The surface this nanobody covers is mostly helical: two helices of a plasmid stabilization protein from Bacteroidota, with a tryptophan from a strand alongside. It mixes aliphatic and aromatic side chains with polar and charged ones.

The target sequence is: MEITVLWSDSAISDLQDIHDYYLAKASLKVANKIVTYIVDKSLLLSKNPRIGQTETLLKHKKEEIRYLVEGNYKIVYVIEGQIVFIATIFDCRQDPNKLAKKKI

The starting nanobody is: EVQLVESGGGVVQPGGSLRLSCAASGFTFGLAIMSWVRQAPGKGPEWVSSIFFFGASTYYADSVKGRFTISRDNSKNTLYLQMNSLRPEDTALYYCARTVGADDGVRDKSSQGTLVTVSS

Structure prediction before any mutation:
């Protein structure tokens, strides 16, 4: 049984924001590297969608919401049947209440 | 096995245009940042352009901005480089690469490149 990994528009936008940040702060090489590592980490979910931890800030929701960590970022995803939906890429250095308020 | 096969190179006069293609297989193309890199005779590799996932954002070396356009077709696993207003200094072997880590598109062993020669 193969798991399909899909990226939300919000998560794609988050990757673009991360890339823009490191392009300005460091270099294109660093920006590309960080974003590529995040995406490569997410590909693990196609084999085992439950390797991530349960997101406790969103546990009150009915959906099964988990995350993986890559560097300073949470890769927050929802499991729905044979689909893993990457909902947001959240910077762990931010106020965690911003994650709790996100519309997943 | 990762494969990257470039095509579309040739000899053109200054001011001319070419469209390069890169056929990709052996990896999830739609989730890779893809790049064009060129290497002029006797010189080291020079990053030319990169394109983000899904084609939303594109990046160019200053030397090619406004003249070159990178694009991708994820349904065909194909990367493109439209090169306009070509100059003799654009003469190089052009190859595509997956952007991996700190390198500006390390050449995959399967990549042979496609030669672009701009001369009168």
């Amino acid at each position: 049984m193969e798991i399909t990994v899909l990226w939300s528009d919000s998560a794609i936008s988050d990757l673009q924001d991360i890339h823009d940040y490191y392009l300005a702060k460091a270099s294109l090489k660093v920006a590309n590297k960080i974003v590529t590592y995040i995406v490569d980490k997410s590909l693990l979910l196609s084999k085992n969608p439950r390797i991530g931890q349960t997101e406790t800030l969103l546990k009150h929701k009915k959906e099964e919401i988990r995350y993986l960590v890559e560097g300073n970022y949470k890769i927050v995803y929802v499991i729905e049947g044979q689909i893993v939906f990457i909902a947001t890429i959240f910077d762990c250095r931010q106020d965690p209440n911003k994650l709790a308020k996100k519309k997943i | 096995e990762v494969q990257l096969v470039e095509s579309g190179g040739g000899v053109v006069q200054p001011g001319g245009s070419l469209r390069l293609s890169c056929a990709a297989s052996g990896f999830t193309f739609g989730l890779a940042i893809m790049s064009w890199v060129r290497q002029a005779p006797g010189k080291g590799p020079e990053w030319v352009s990169s394109i983000f996932f899904f084609g939303a954002s594109t990046y160019y070396a200053d030397s090619v901005k406004g003249r070159f356009t990178i694009s991708r077709d994820n349904s065909k696993n194909t990367l493109y480089l439209q090169m306009n207003s070509l100059r003799p200094e654009d003469t190089a072997l052009y190859y595509c690469a997956r952007t991996v880590g700190a390198d500006d598109g390390v050449r995959d062993k399967s990549s042979q490149g496609t030669l672009v020669t701009v001369s009168s």

Every statement about binding rests on a computed assessment of a modelled structure, with nothing measured. Numbering runs sequentially along each chain and follows no antibody scheme. The starting interface is sparse, with binder L31 in CDR1 resting against target W7 and binder F53 in CDR2 against target V35.

V106D, in CDR3, leaves predicted binding about where it was. Neither the valine nor the aspartate keeps a steady hold on the target. The nanobody shifts and its D104 forms a salt bridge with target K29, but with no net benefit, so the starting design remains the running best.

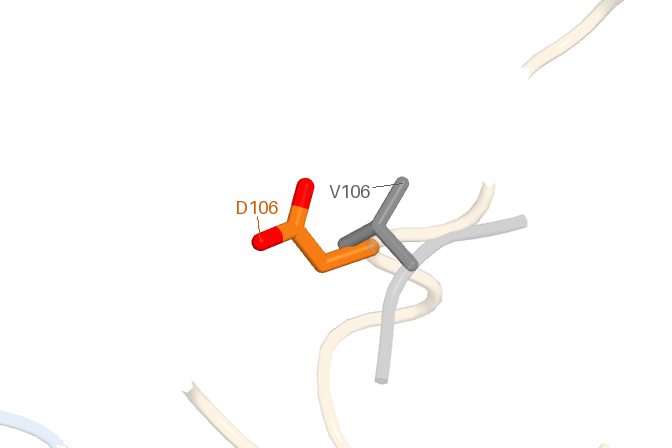
The V106D site, with no target residue near enough to draw; close-ups show the old side chain in gray, the new one in orange and target residues in blue. Dashes in these pictures mark polar contacts in a single prediction; a bond that most other predictions lack is treated as absent in the text.

G101S, also in CDR3, is predicted to bind worse. The glycine has no lasting contact with the target, and the serine mutant cannot be placed reliably, so there are no contacts to explain the drop.

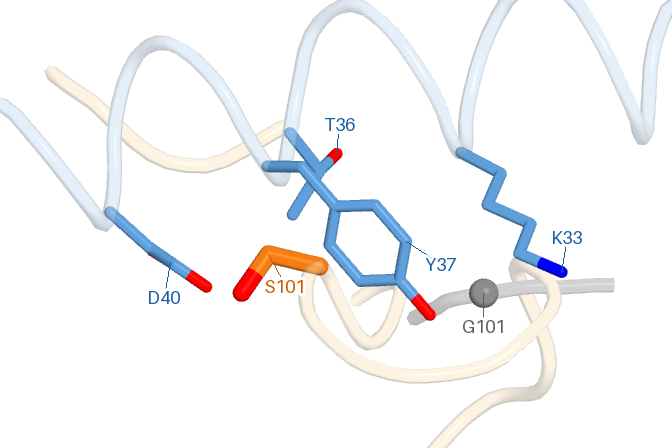
G101S laid onto the earlier design's pose, with target K33, T36, Y37 and D40.

With Y59L, on the strand leaving CDR2, predicted affinity falls. The tyrosine has no consistent partner in the starting complex, yet with leucine the binding position becomes uncertain. Perhaps the longer aromatic side chain helps orient the nanobody, though the contacts here do not show it.

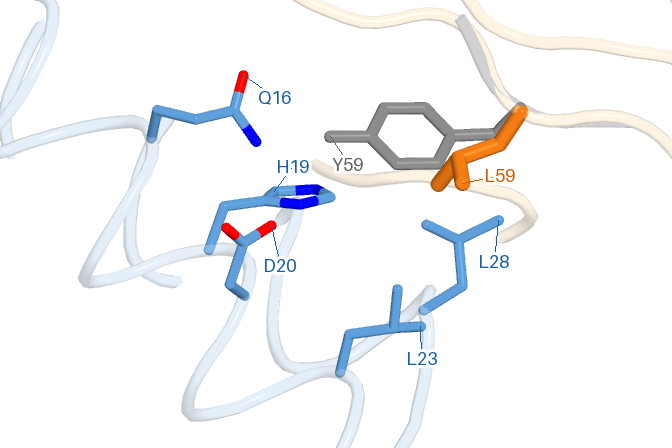
Y59L superimposed on the earlier design's pose, beside target Q16, H19, D20, L23 and L28.

G101A comes out far ahead in the prediction and becomes the running best. Where glycine held nothing, alanine lies against target T36 and Y37 and makes a backbone hydrogen bond to Y37. The nanobody also resettles, bringing its Y59 onto target L28 and its T99 onto target T36. A methyl group probably restrains the loop while offering a small nonpolar surface to the helix. Serine would restrain it too, so its weaker showing suggests that a hydroxyl is too polar or too bulky here.

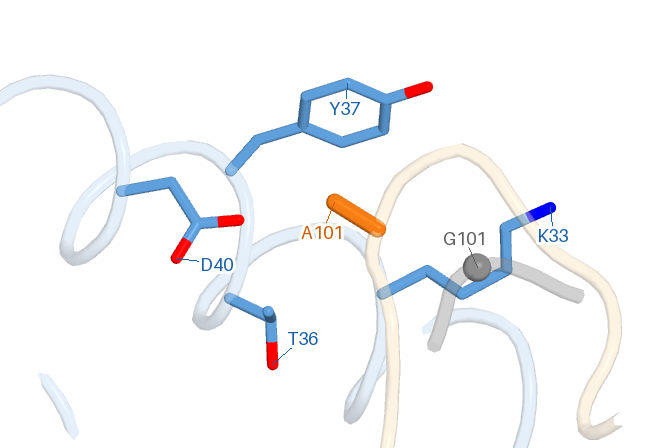
G101A with target K33, T36, Y37 and D40.

Adding V106D to the A101 design makes predicted binding much weaker. Position 106 has no stable target partner before or after, so direct contacts do not account for the loss. A mutation that was neutral in the starting design can evidently be costly in another background.

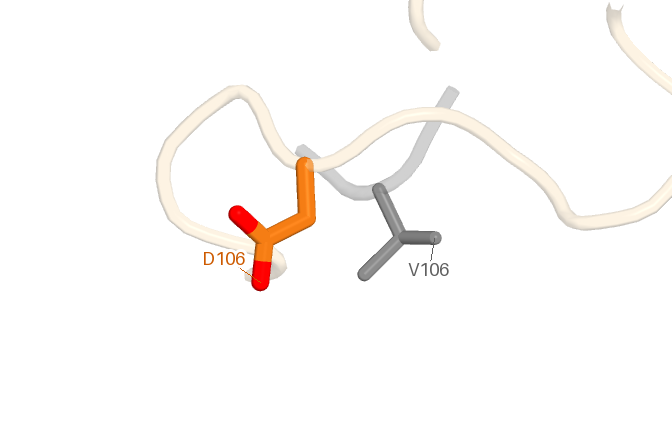
V106D, with no target residue within drawing distance.

R107Y, at the next position in CDR3, is predicted to bind far worse than the running best. Neither arginine nor tyrosine engages the target steadily, but binder T99 loses a contact with target N32. The effect looks indirect, perhaps passed along through the shape of the loop.

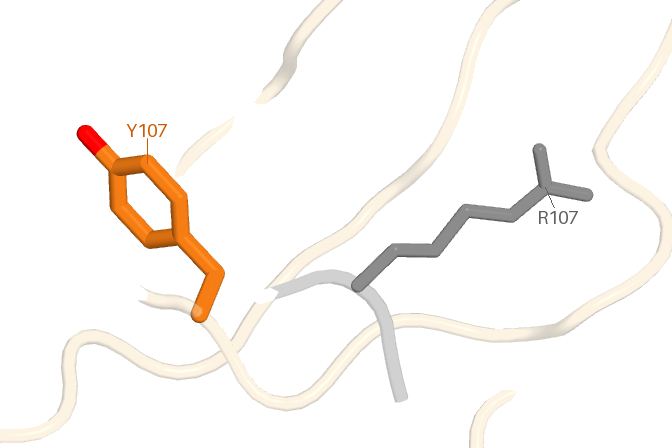
R107Y with the old binder laid onto the new pose and no target residue close enough to show.

Predicted affinity rises with F53L, which joins A101 in the running best. The phenylalanine touches target L15, V35 and V39, an aliphatic patch spanning both helices. Leucine keeps L15 and V39 and gives up V35, which binder I33 and F52 now reach. The smaller side chain seems to preserve the hydrophobic match while letting its neighbours move in.

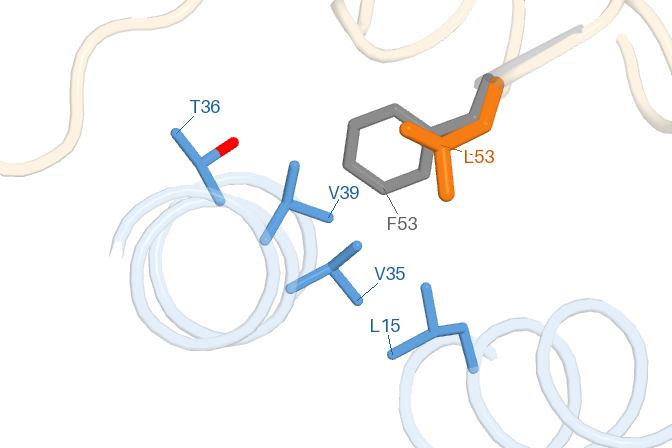
F53L among target L15, V35, T36 and V39.

The double mutant A56Y and Y59V falls far behind in the prediction. In the running best, binder A56 only grazes target Q16, whereas Y59 is by now well connected, hydrogen bonding to target Q16 and H19 and lying against H19, L23 and L28. The mutant has no dependable placement. Valine lacks both the reach and the hydroxyl of tyrosine, and a large ring at 56 may crowd the helix, but the two effects cannot be separated.

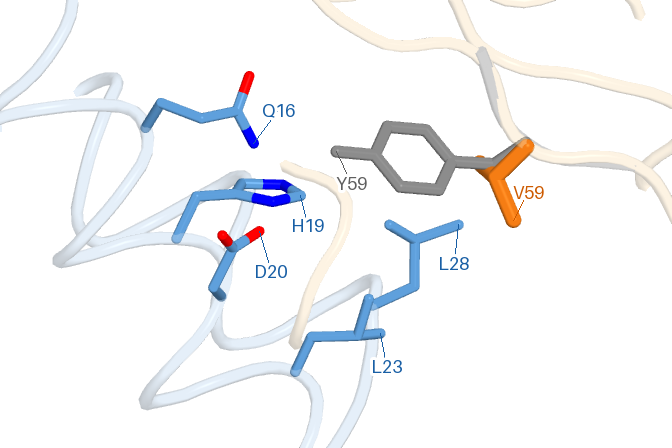
Y59V laid onto the earlier design's pose, with target Q16, H19, D20, L23 and L28.

Pairing I33G with A56Q gives much weaker predicted binding. Binder I33, in CDR1, sits against target N32 and V35, while A56 just brushes target Q16; with both changed, the model finds no convincing complex. Glycine plausibly leaves a hollow over the helix, although the longer glutamine at 56 could share the blame.

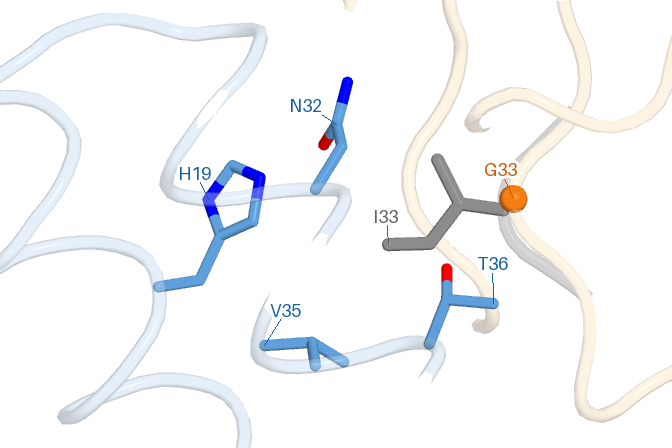
I33G with target H19, N32, V35 and T36.

V106D, now on the design carrying A101 and L53, comes out behind in the prediction. Again neither side chain finds a lasting partner, and the backbone hydrogen bond from binder A101 to target Y37 disappears. The aspartate may be disturbing CDR3 without gaining anything in return.

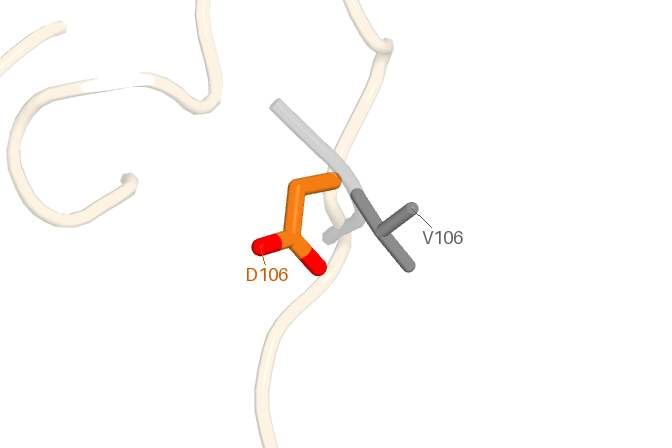
The V106D site, where no target residue lies close enough to be drawn.

Predicted affinity falls steeply with I33F. The isoleucine fits against target N32 and V35, while the phenylalanine mutant cannot be positioned with any certainty. Both side chains are hydrophobic, so shape is the likely problem: a rigid ring may need more room than the helix allows.

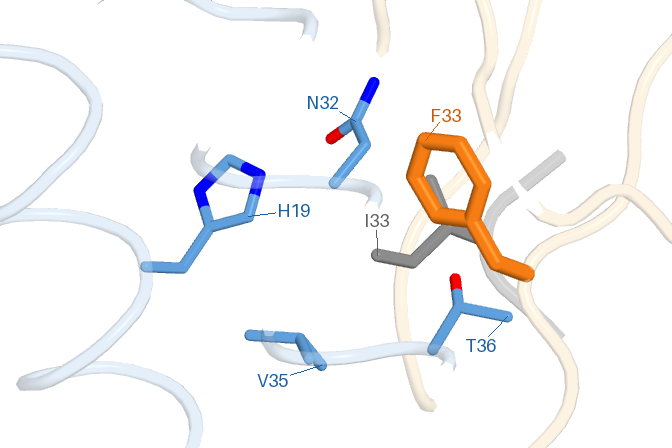
I33F beside target H19, N32, V35 and T36.

Together, V106D and R107Y are predicted to bind better, and both enter the running best. Unlike the unengaged valine, D106 lies along target K29 and forms salt bridges with K29 and K33. Binder A102 and G105 add backbone hydrogen bonds to target K33, while position 107 still has no steady contact.

This gain depends on the combination, since V106D alone lowers predicted affinity in this same background and R107Y alone lowers it sharply in an earlier one. One reading is that binder R107 ties up the neighbouring aspartate or repels the target lysines, so that replacing it pays only when an acid is there to meet them.

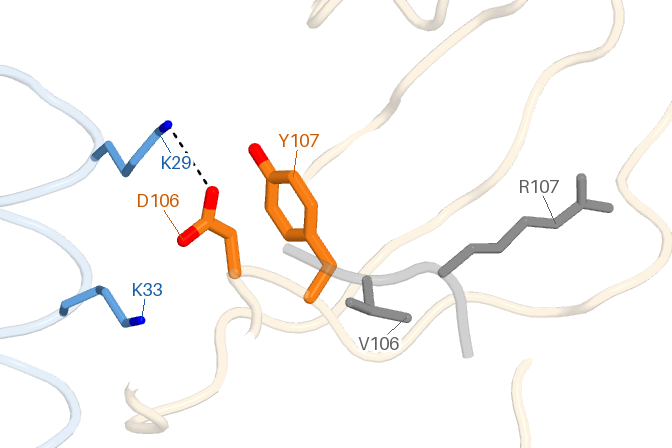
V106D and R107Y with target K29 and K33, the old binder laid onto the new pose.

F52E combined with D106G makes predicted binding far weaker. Binder F52 bridges the helices, touching target L15, Q16, H19 and V35, and D106 pairs with target K29 and K33. The mutant settles into no trustworthy arrangement. Either change could be responsible, as glutamate puts a charge into a largely nonpolar site and glycine removes the carboxylate that holds the lysines.

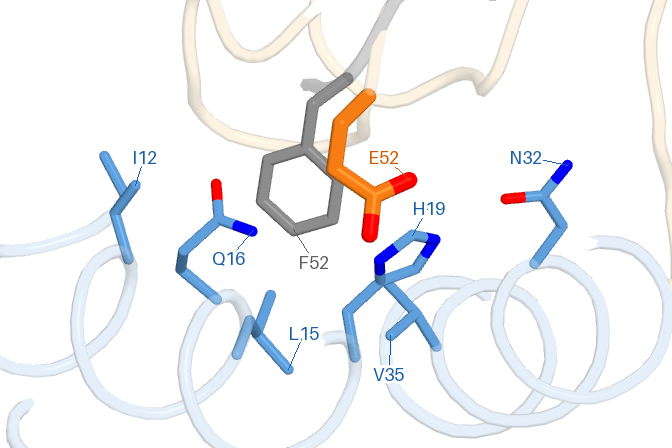
F52E superimposed on the earlier design's pose, among target I12, L15, Q16, H19, N32 and V35.

A mutant carrying F54I and Y59L is predicted to bind much worse. In the running best, F54 covers target I12, and Y59 hydrogen bonds to target Q16 and H19 while contacting H19, L23 and L28. With both rings replaced, the docking is uncertain. Leucine cannot make those hydrogen bonds, and Y59L alone already trailed the starting design, so it is a reasonable suspect; the share due to F54I is unknown.

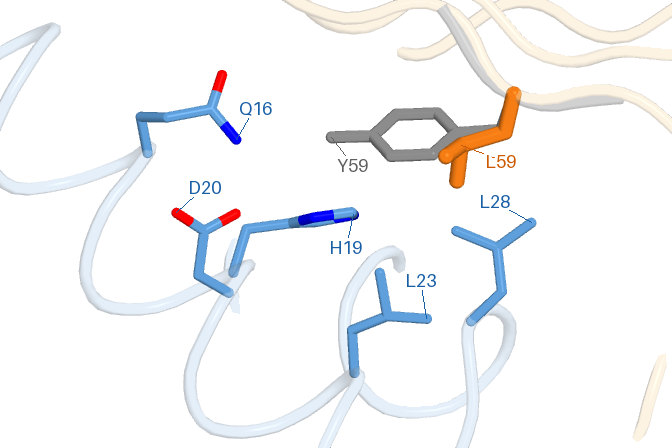
Y59L on the earlier design's pose, with target Q16, H19, D20, L23 and L28.

I33Q lands far behind the running best in the prediction. Glutamine keeps the contact with target N32 and adds hydrogen bonds to the N32 backbone and to target T36, but it loses the isoleucine's contact with V35. Elsewhere, binder L31 leaves target V39, and A102 and G105 lose their backbone hydrogen bonds to target K33. The new polar bonds apparently come at the expense of the wider fit.

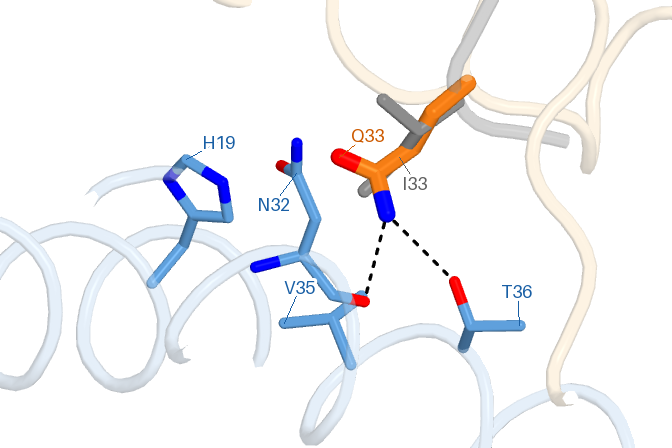
I33Q with target H19, N32, V35 and T36.

When F52T and Y59H are made together, predicted affinity drops sharply. The original rings both touch target H19, with F52 extending to L15, Q16 and V35, and Y59 to Q16, L23 and L28. No reliable complex emerges for the mutant. Threonine is much smaller than phenylalanine and histidine is shorter than tyrosine, so lost coverage is a likely cause, though neither mutation is tested alone.

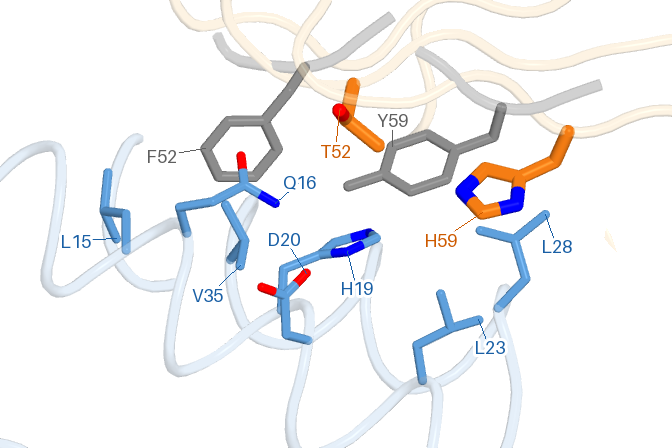
F52T and Y59H with target L15, Q16, H19, D20, L23, L28 and V35.

S50N, at the base of CDR2, gives much weaker predicted binding. Serine and asparagine alike only skim target L28 and N32, but binder Y59 loses its hydrogen bond to target Q16, and G105 its backbone hydrogen bond to target K33. The larger amide may act as a wedge, nudging better-placed residues out of position.

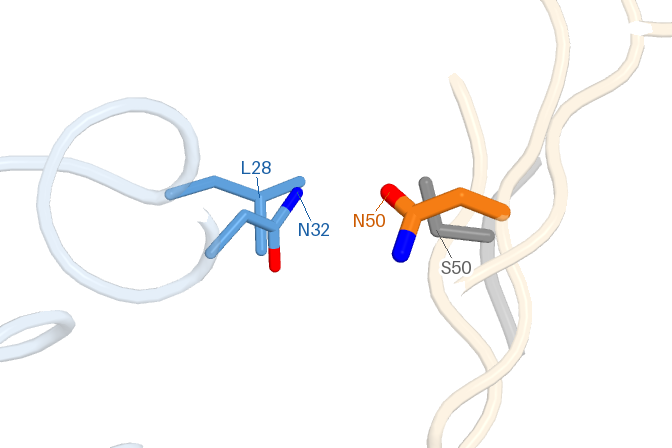
S50N beside target L28 and N32.

The best design overall carries F53L, G101A, V106D and R107Y. It is predicted to bind far better than the start, and its interface is modelled with confidence.

Its sequence is: EVQLVESGGGVVQPGGSLRLSCAASGFTFGLAIMSWVRQAPGKGPEWVSSIFLFGASTYYADSVKGRFTISRDNSKNTLYLQMNSLRPEDTALYYCARTVAADDGDYDKSSQGTLVTVSS

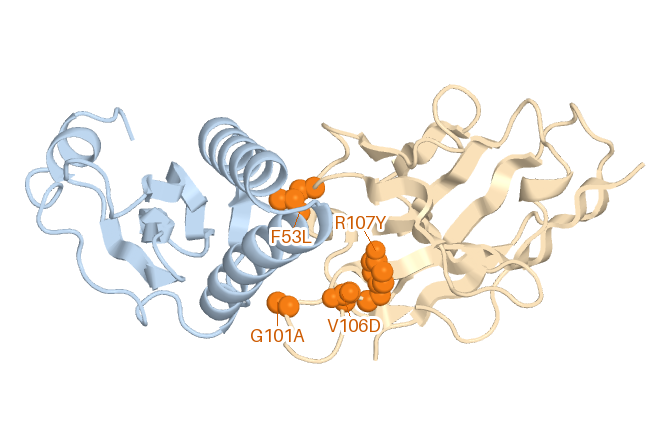
The whole final complex, with the target in pale blue, the binder in pale orange and the side chains that differ from the start as orange spheres.

What the predictions favor against this target is a closely fitted hydrophobic cover over the two helices. Binder L31 meets target W7 and V39, L53 meets V39, F54 meets I12, and framework W47 meets L28. Binder F52 and Y59 both lie against target H19, with Y59 hydrogen bonding to target Q16 and H19 and binder S57 also bonding to Q16. Keeping the rings at 52, 54 and 59 is favored, though most of that evidence comes from double mutants. At the other packing positions, modest nonpolar side chains do best: leucine over phenylalanine at 53, isoleucine over glycine, phenylalanine or glutamine at 33, and alanine over glycine or serine at 101, facing target T36 and Y37.

For target K29 and K33, the predictions favor an aspartate at binder position 106 together with tyrosine in place of arginine at 107, supported by backbone hydrogen bonds from A102 and G105. They disfavor making either half of that pair alone, enlarging binder S50 to asparagine, and trading the nonpolar fit over target V35 for extra hydrogen bonds.